The binder covers a mostly β-strand surface of its target, a CarD-like/TRCF RNAP-interacting domain-containing protein. The patch mixes exposed backbone and hydrophobic side chains with a few charged residues. Every structure and binding outcome here is a computational prediction, not a laboratory measurement.

Target sequence: MFQIGDKIVYPMHGAGVIEGMEEKEILGKTEEYFLIQMPNMQMMIPRGRINQLGIRPVADQATLKVVMNNFAEETNDDTLTWKQRYDENLKKLKTGTIEDGADVVKDLMRRNQKKALNSSEKKMLEDARGMLVSEISLAQGLSQDEVLTVLENELRV

The starting 65-residue minibinder: QIIIIFIFKLNNGTLKATAILIDDDEEYELDFEADADDDDDEDDDGLIFFLFKKAEKFYKDFLKR

A model of the two together, with the target as the first chain:
């Protein structure tokens, strides 16, 4: 059950904090709306529909430790075409989990170090990295710039 | 059943509001700006105008906090 003060992730939109709740009547229906503060926007989301939207708590410390350890590990899958890798990464992003999001960010950041990404890959990386940085920043109490620096440092070869 | 979400962004002093309507996994996005645009060519479809007024009211209530 979500409540005011909770740190949450709305997949594809980012991480934020539930800061308030108000009843609102929209189209003849009265619903409780959570007010969620994110870094660059506020969202109002009906409280009773949170599960339908795939909203989840930010990752706990144990999960973050595993994710960051896995982020530092090399993976190598050069047998796939760029289109196959893109489709695989898109499937991972659709799961909404931090683990799969981190995998996509790691894959694209490592590839970008070796060769410039195409425009579709760049867009995917920007979106996925923004979501990952947003969640880690909120969960760890670090600035987004600090989190980005940590991620980049984990990928130095 | 339709789920309605509001997003509010402040860009260079201009409030932008977005209503996202979700119906059976299809999403529809309606963008609004400050009140100046609601008088122009708004003819309308009551839904669009109604959602704009609701977004405006949510924002005004938010500012009072």
């Amino acid at each position: 059950m979500f409540q005011i003060g909770d740190k949450i992730v709305y997949p594809m939109h980012g991480a934020g904090v539930i800061e308030g709740m108000e009843e609102k009547e929209i189209l003849g229906k009265t619903e409780e709306y959570f007010l969620i503060q994110m870094p660059n926007m506020q969202m109002m989301i009906p409280r009773g529909r949170i599960n339908q939207l795939g909203i989840r708590p930010v990752a706990d410390q144990a999960t973050l430790k595993v994710v960051m350890n896995n982020f530092a590990e090399e993976t190598n899958d050069d047998t796939l075409t760029w289109k196959q890798r893109y489709d695989e990464n898109l499937k991972k992003l659709k799961t909404g989990t931090i683990e799969d999001g981190a995998d996509v960010v790691k894959d694209l950041m490592r590839r970008n170090q070796k060769k410039a990404l195409n425009s579709s890959e760049k867009k995917m990386l920007e979106d996925a990295r923004g979501m990952l940085v947003s969640e880690i920043s909120l969960a760890q109490g670090l600035s987004q710039d600090e989190v980005l620096t940590v991620l980049e440092n984990e990928l130095r070869v | 059943q339709i789920i309605i979400i509001f997003i509010f962004k402040l860009n260079n002093g201009t409030l932008k509001a977005t209503a996202i309507l979700i119906d059976d996994d299809e999403e529809y996005e309606l963008d609004f700006e400050a009140d100046a645009d609601d008088d122009d060519d708004e003819d309308d479809d009551g839904l669009i105008f109604f959602l704009f007024k609701k977004a405006e009211k949510f924002y005004k209530d938010f500012l009072k906090r």

The binder's first strand pairs with the backbone of target Q42 and M44, while its helix lies over target K24, I26 and L27. Each design makes substitutions in the current lead, the best binder so far.

## Design 1: K9Y/R65N

What does K9Y/R65N do? Binder K9, on the first strand, rests against target M41, while the terminal R65 only grazes the target.

The predicted effect is strongly negative, and the binder cannot be placed reliably. Both substitutions remove a positive charge, but neither can be blamed alone.

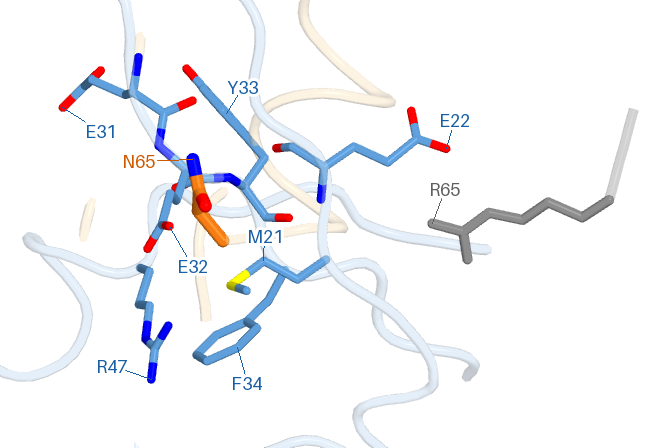
R65N overlaid on the earlier pose near target M21, E22 and Y33, with the old side chain gray, the new one orange and target residues blue. In every panel, a dashed line is a polar contact in that particular model; the text follows the consensus of the predictions, so the two can differ.

## Design 2: F6M/K54R

How does F6M/K54R fare? Binder F6, mid-strand, contacts target I26, Y33 and M44. In the helix, K54 touches target I26 and hydrogen-bonds to the backbone of target E25.

Predicted affinity is higher, making this the current lead. M6 keeps only the backbone bond to target M44, and R54 has no lasting contact. However, binder I48, F52 and E56 now reach target M44, Y33 and I26, respectively, so the gain may come from a reseated helix.

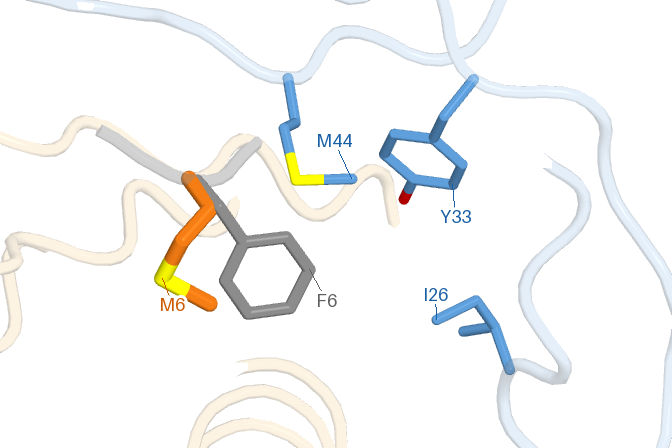
F6M beside target I26, Y33 and M44.

## Design 3: M6F/D45Q/G46K/F52I

What follows from M6F/D45Q/G46K/F52I? Binder M6 pairs with target M44. In the helix, D45 sits near the like-charged target E22, G46 has no steady partner, and F52 covers target K24, I26, Y33 and M44.

Predicted affinity is about the same, so the current lead stays. F6 regains its packing, Q45 hydrogen-bonds to target K24, and I52 gives up target Y33 and M44. These gains and losses may cancel.

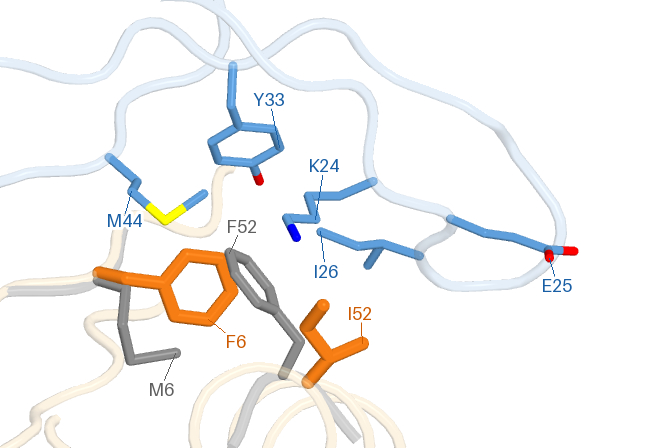
M6F and F52I among target K24, I26, Y33 and M44.

## Design 4: I2V/M6F

What about I2V/M6F? Binder I2, in the opening loop, brushes target L27 and R49, and M6 bonds to the backbone of target M44.

This is a far poorer predicted binder, with no dependable placement. The contacts offer no explanation, especially as the previous design tolerates M6F.

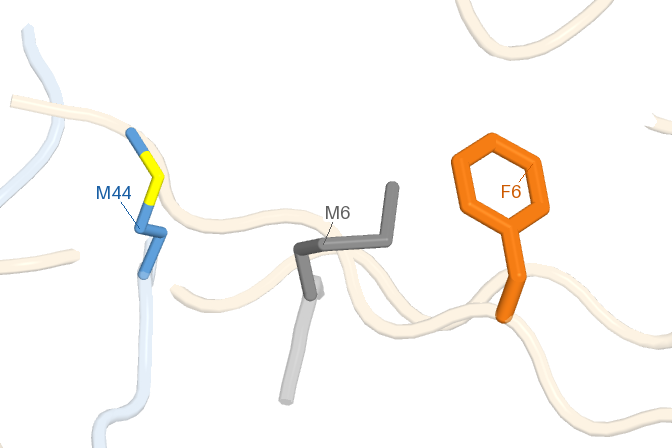
M6F overlaid on the earlier pose beside target M44.

## Design 5: D43F/R54K

Does D43F/R54K matter? Neither D43, in a binder loop, nor R54, in its helix, touches the target consistently.

The pair is predicted to be helpful and joins the current lead. F43 lightly touches target Q42, while the restored K54 finds no steady partner. Replacing an acid with a hydrophobic ring may suit this edge of the site, though such slight contact explains little.

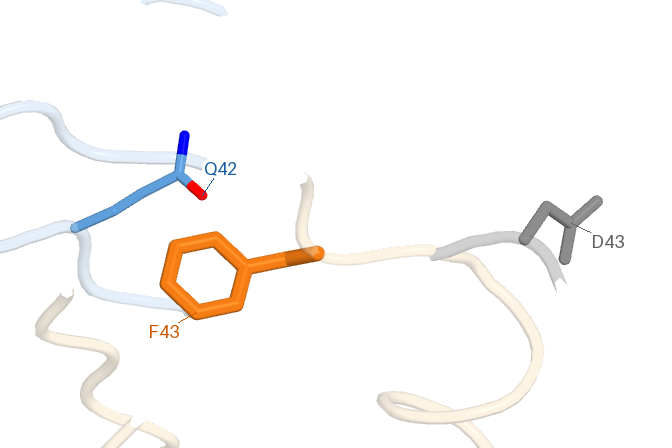
D43F near target Q42, with the old binder overlaid on the new pose.

## Design 6: I4V/I7K

How does the first strand respond to I4V/I7K? Binder I4 makes a backbone hydrogen bond to target Y33, and I7 lies against target M41 and M43.

The substitutions are predicted to destabilize the complex greatly. V4 keeps its bond and touches target I26, but binder Q1 loses its bond to target R49. K7 still meets both methionines, which are probably poor company for a charge.

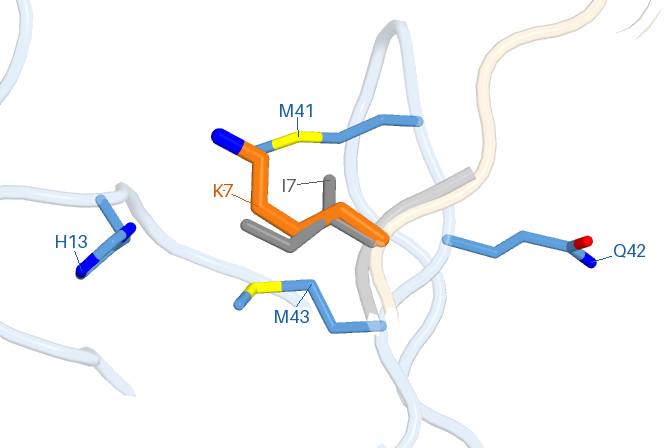
I7K beside target H13, M41 and M43.

## Design 7: I2T/I4Y/F8W/L21V

What comes of I2T/I4Y/F8W/L21V? Binder I2 skims target L27 and R49, I4 bonds to target Y33, and F8 pairs with target Q42 while touching M44. L21, on the binder's second strand, has no regular target contact.

Predicted affinity is much lower, and no convincing complex emerges. Larger rings might crowd the paired strand, but the four effects cannot be separated.

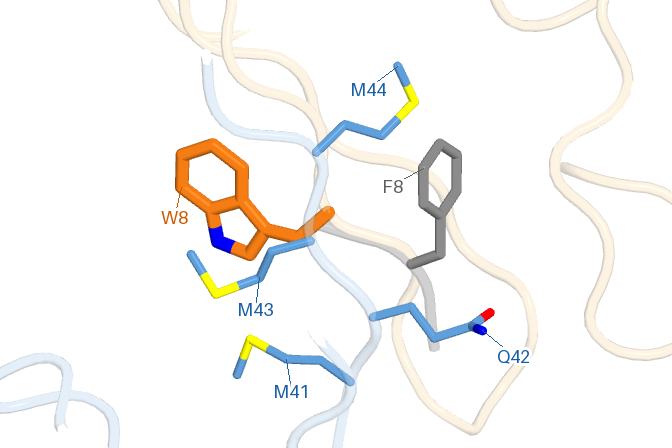
F8W alongside target M41, Q42, M43 and M44.

## Design 8: Q1E/I2V/I7V/F43I

Where does Q1E/I2V/I7V/F43I take the design? Binder Q1 makes a backbone bond to target R49, and I7 contacts target M41 and M43. I2 grazes target L27 and R49, as F43 does target Q42.

The predicted effect is negative. E1 forms a salt bridge with target K29 in place of the old bond, and the other positions keep their partners. Their smaller side chains may fill the interface less well.

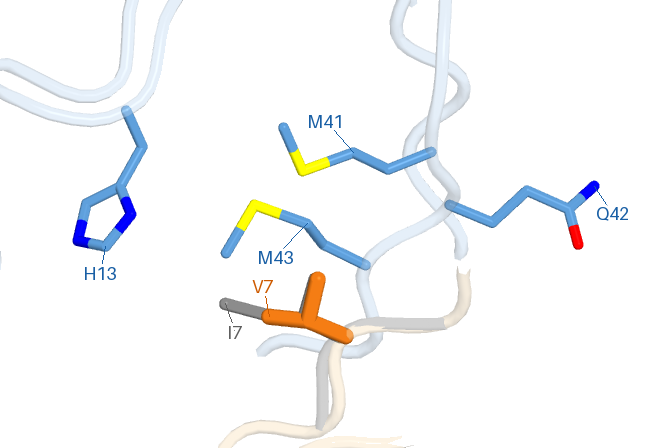
I7V near target H13, M41 and M43.

## Design 9: F8Y/F52I

What happens when F8Y/F52I alters two rings? Binder F8 pairs with target Q42 and leans on M44, while F52 spans target K24, I26, Y33 and M44.

The change is predicted to be very harmful, leaving the binder's position uncertain. Since design 3 tolerates F52I, suspicion falls on the tyrosine, whose hydroxyl could be costly to bury.

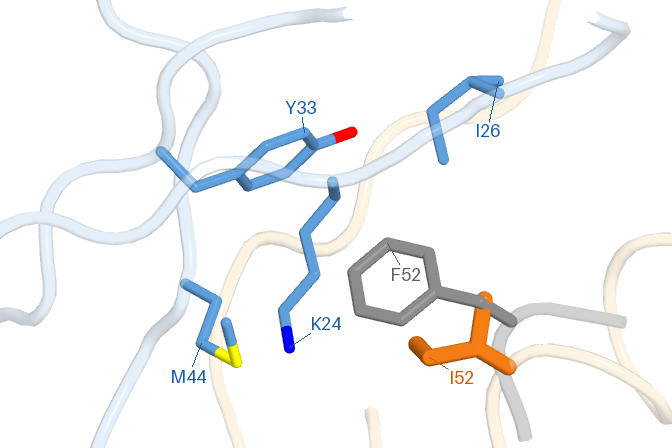
F52I overlaid on the earlier pose among target K24, I26, Y33 and M44.

## Design 10: Q1D/I4W

How does Q1D/I4W compare? Binder Q1 and I4 make backbone hydrogen bonds to target R49 and Y33, respectively.

Predicted affinity is far lower. D1 forms a salt bridge with target R49 and W4 meets target I26, but the bond to target Y33 disappears, as does binder E56's contact with target I26. The bulky tryptophan may push the strand out of place.

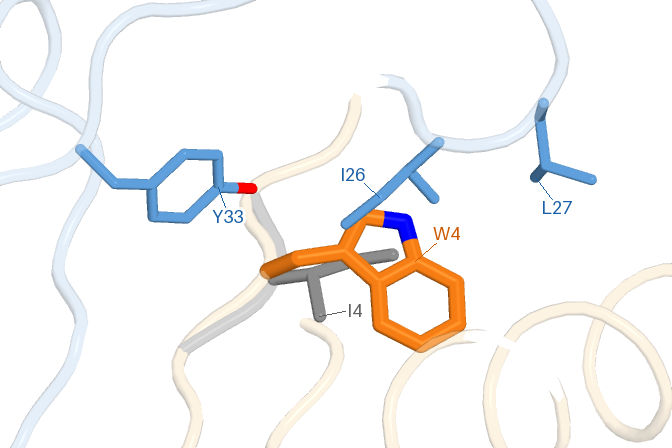
I4W beside target I26, L27 and Y33.

## Design 11: Q1Y/I2P

What does Q1Y/I2P do to the opening loop? Binder Q1 has a backbone bond to target R49, and I2 sits loosely by target L27 and R49.

The result is a much poorer predicted binder. Y1 keeps the bond and reaches target L27, but the binder shifts, and its I3 stops packing against target P46, R49 and L53. New contacts from binder I3 and I4 apparently fail to compensate. Proline's restricted backbone may contribute to the shift.

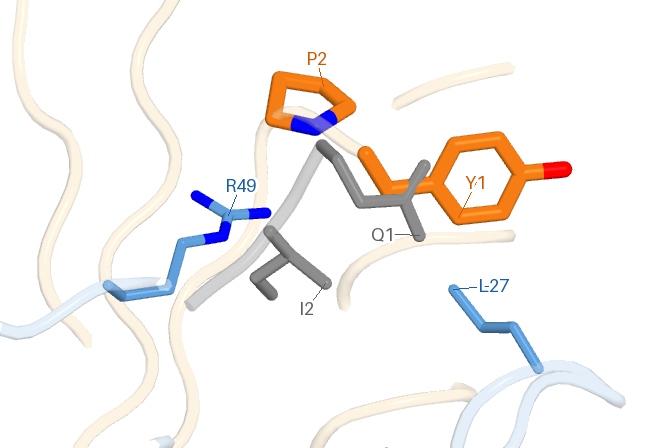
Q1Y and I2P near target L27 and R49.

## Design 12: Q1N/M6F/F49N/F52I

How does Q1N/M6F/F49N/F52I turn out? Binder Q1 and M6 make backbone bonds to target R49 and M44, respectively. In the helix, F49 has no steady partner, while F52 covers target K24, I26, Y33 and M44.

This set is predicted to stabilize the complex and becomes the current lead. F6 nestles against target I26, Y33 and M44, while I52 keeps target K24 and I26. N1 only grazes target R49, and N49 stays free of the target. The smaller I52 may make room for F6, but design 3 has that pair without a gain, so the accompanying substitutions seem to matter.

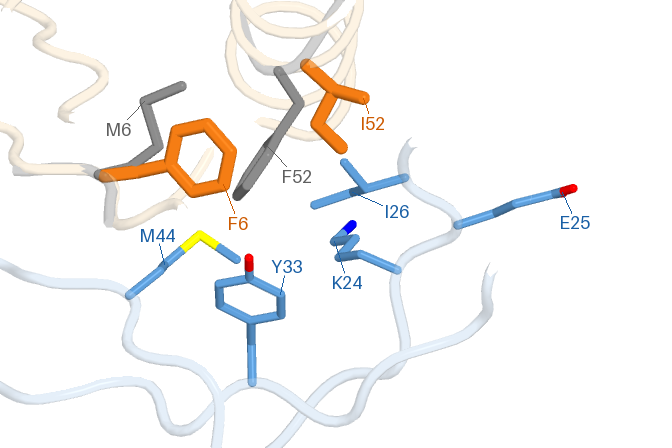
M6F and F52I with target K24, I26, Y33 and M44.

## Design 13: I4T/I7N/F8M/I22E

What is the effect of I4T/I7N/F8M/I22E? Binder I4 bonds to target Y33, I7 contacts target M41 and M43, and F8 engages target Q42 and M44. On the second strand, I22 brushes target L53.

The predicted effect is severely negative, with no trustworthy bound arrangement. Making three isoleucines polar or charged probably weakens packing at the interface or within the binder.

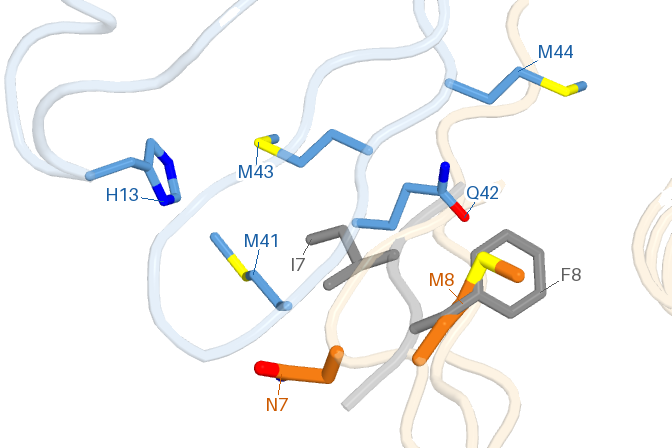
F8M and I7N beside target M41, Q42, M43 and M44.

## Design 14: I7V/K9L/F43T/E56S

And I7V/K9L/F43T/E56S? Binder I7 and K9 share target M41, with I7 also reaching target M43. F43 now rests on target L35, Q42 and M44, while E56 touches target L27 and hydrogen-bonds to its backbone.

Predicted affinity is again much lower, and the binder finds no clear position. Shortening side chains in the strand, loop and helix may remove several supports at once.

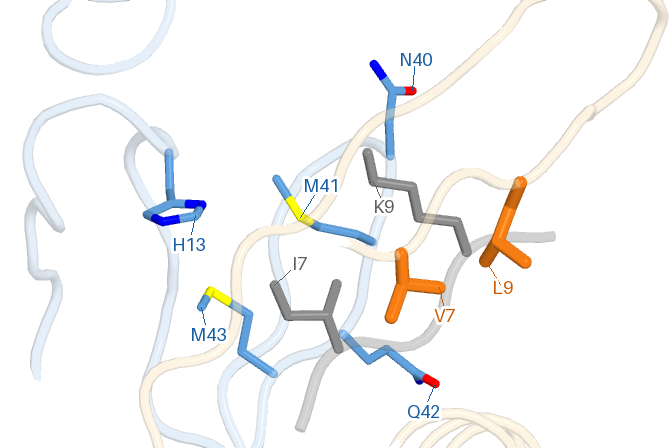
I7V and K9L overlaid on the earlier pose near target N40, M41 and M43.

## Design 15: I4F/I7M

How does the strand take I4F/I7M? Binder I4 has its backbone bond to target Y33, and I7 sits against target M41 and M43.

The pair is predicted to be harmless but no real help, and is not carried forward. F4 keeps the bond and adds target I26 and L27, while M7 retains both methionines. Flexible and nonpolar, methionine seems a reasonable stand-in for isoleucine here.

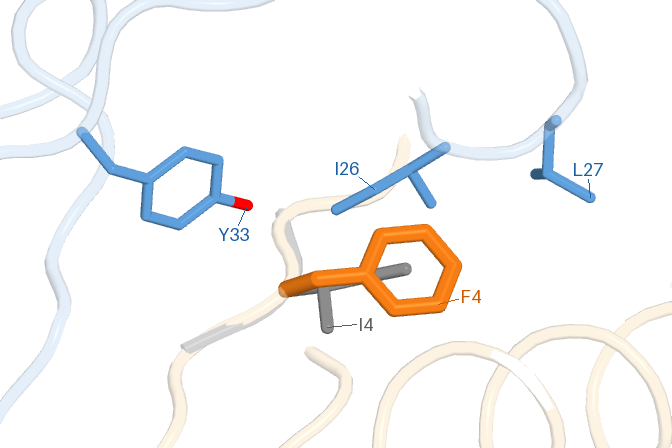
I4F among target I26, L27 and Y33.

## Design 16: I2V/A36L

What changes with the loop substitutions I2V/A36L? Binder I2 now makes a backbone bond to target R49, and A36 has no consistent target contact.

Predicted affinity is essentially unchanged, and the current lead stands. V2 keeps the bond, plausibly because it needs no particular side chain. L36 gains no partner, and binder F8 loses its packing against target Q42.

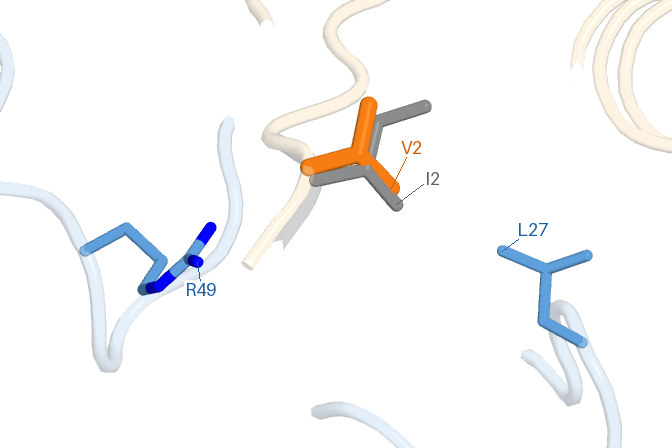
I2V beside target L27 and R49.

## Design 17: I4V/I7Y/F8M/Y59R

What does I4V/I7Y/F8M/Y59R bring? Binder I4 bonds to target Y33, I7 meets target M41 and M43, and F8 lies on target Q42 and M44. In the helix, Y59 touches target L27.

These substitutions are predicted to destabilize the complex severely. Y7 and R59 keep their partners, but V4 trades its bond for contact with target I26, and M8 retains only backbone pairing with target Q42. Bonds to target R49 and L27 also vanish, suggesting a general loosening.

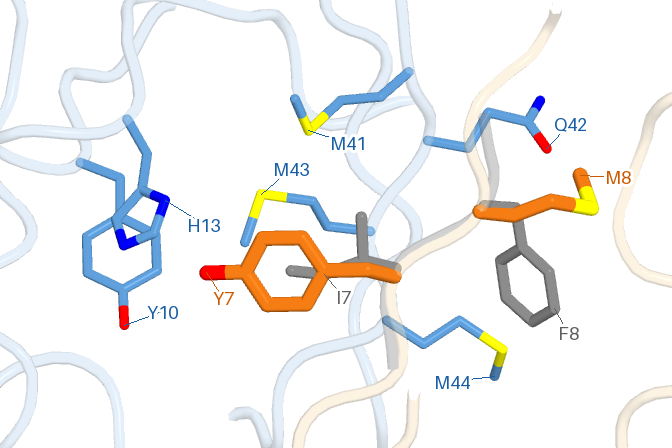
I7Y and F8M near target Y10, M41, Q42, M43 and M44.

## The resulting binder

Design 12 is the best overall and a far better predicted binder than the start. With positions 6 and 54 restored, its net substitutions are Q1N/D43F/F49N/F52I, and its interface is modelled with confidence.

Final sequence: NIIIIFIFKLNNGTLKATAILIDDDEEYELDFEADADDDDDEFDDGLINFLIKKAEKFYKDFLKR

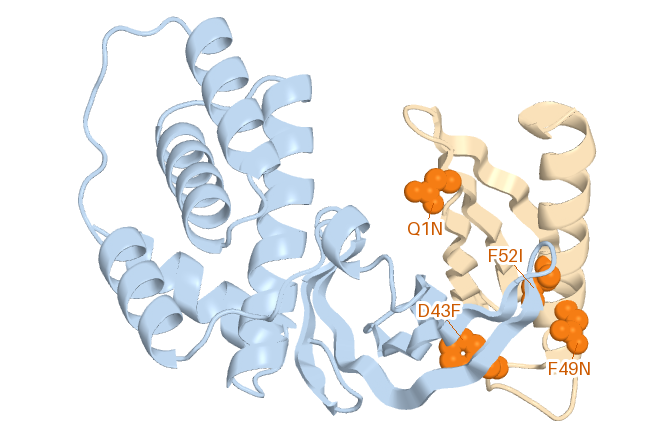
The whole final complex, with the target pale blue, the binder pale orange and side chains that differ from the start as orange spheres.

## What this target wants

The predictions favor a hydrophobic binder strand whose positions 6 and 8 pair with the backbone of target M44 and Q42. Phenylalanine adds packing at both, although methionine can serve at 6 alongside binder F52. Binder I3 covers target P46 and L53, I5 meets target Y10 and I45, and isoleucine or methionine at 7 suits target M41 and M43. At position 4, isoleucine or phenylalanine fits while preserving the backbone bond to target Y33.

Beyond the strand, the favored binder places an aromatic F43 against target L35, Q42 and M44, and aliphatic I48 and I52 around target K24. Its acidic D45 forms a salt bridge with that lysine, while its E56 and Y59 hold target L27.

Every design changes several residues, so the cautions are tentative. The predictions disfavor replacing binder F8, putting charged, polar or smaller residues at 7, and introducing tryptophan at 4 or proline at 2. They also favor keeping the strand's packing and backbone bonds over adding a salt bridge at the binder's N-terminus.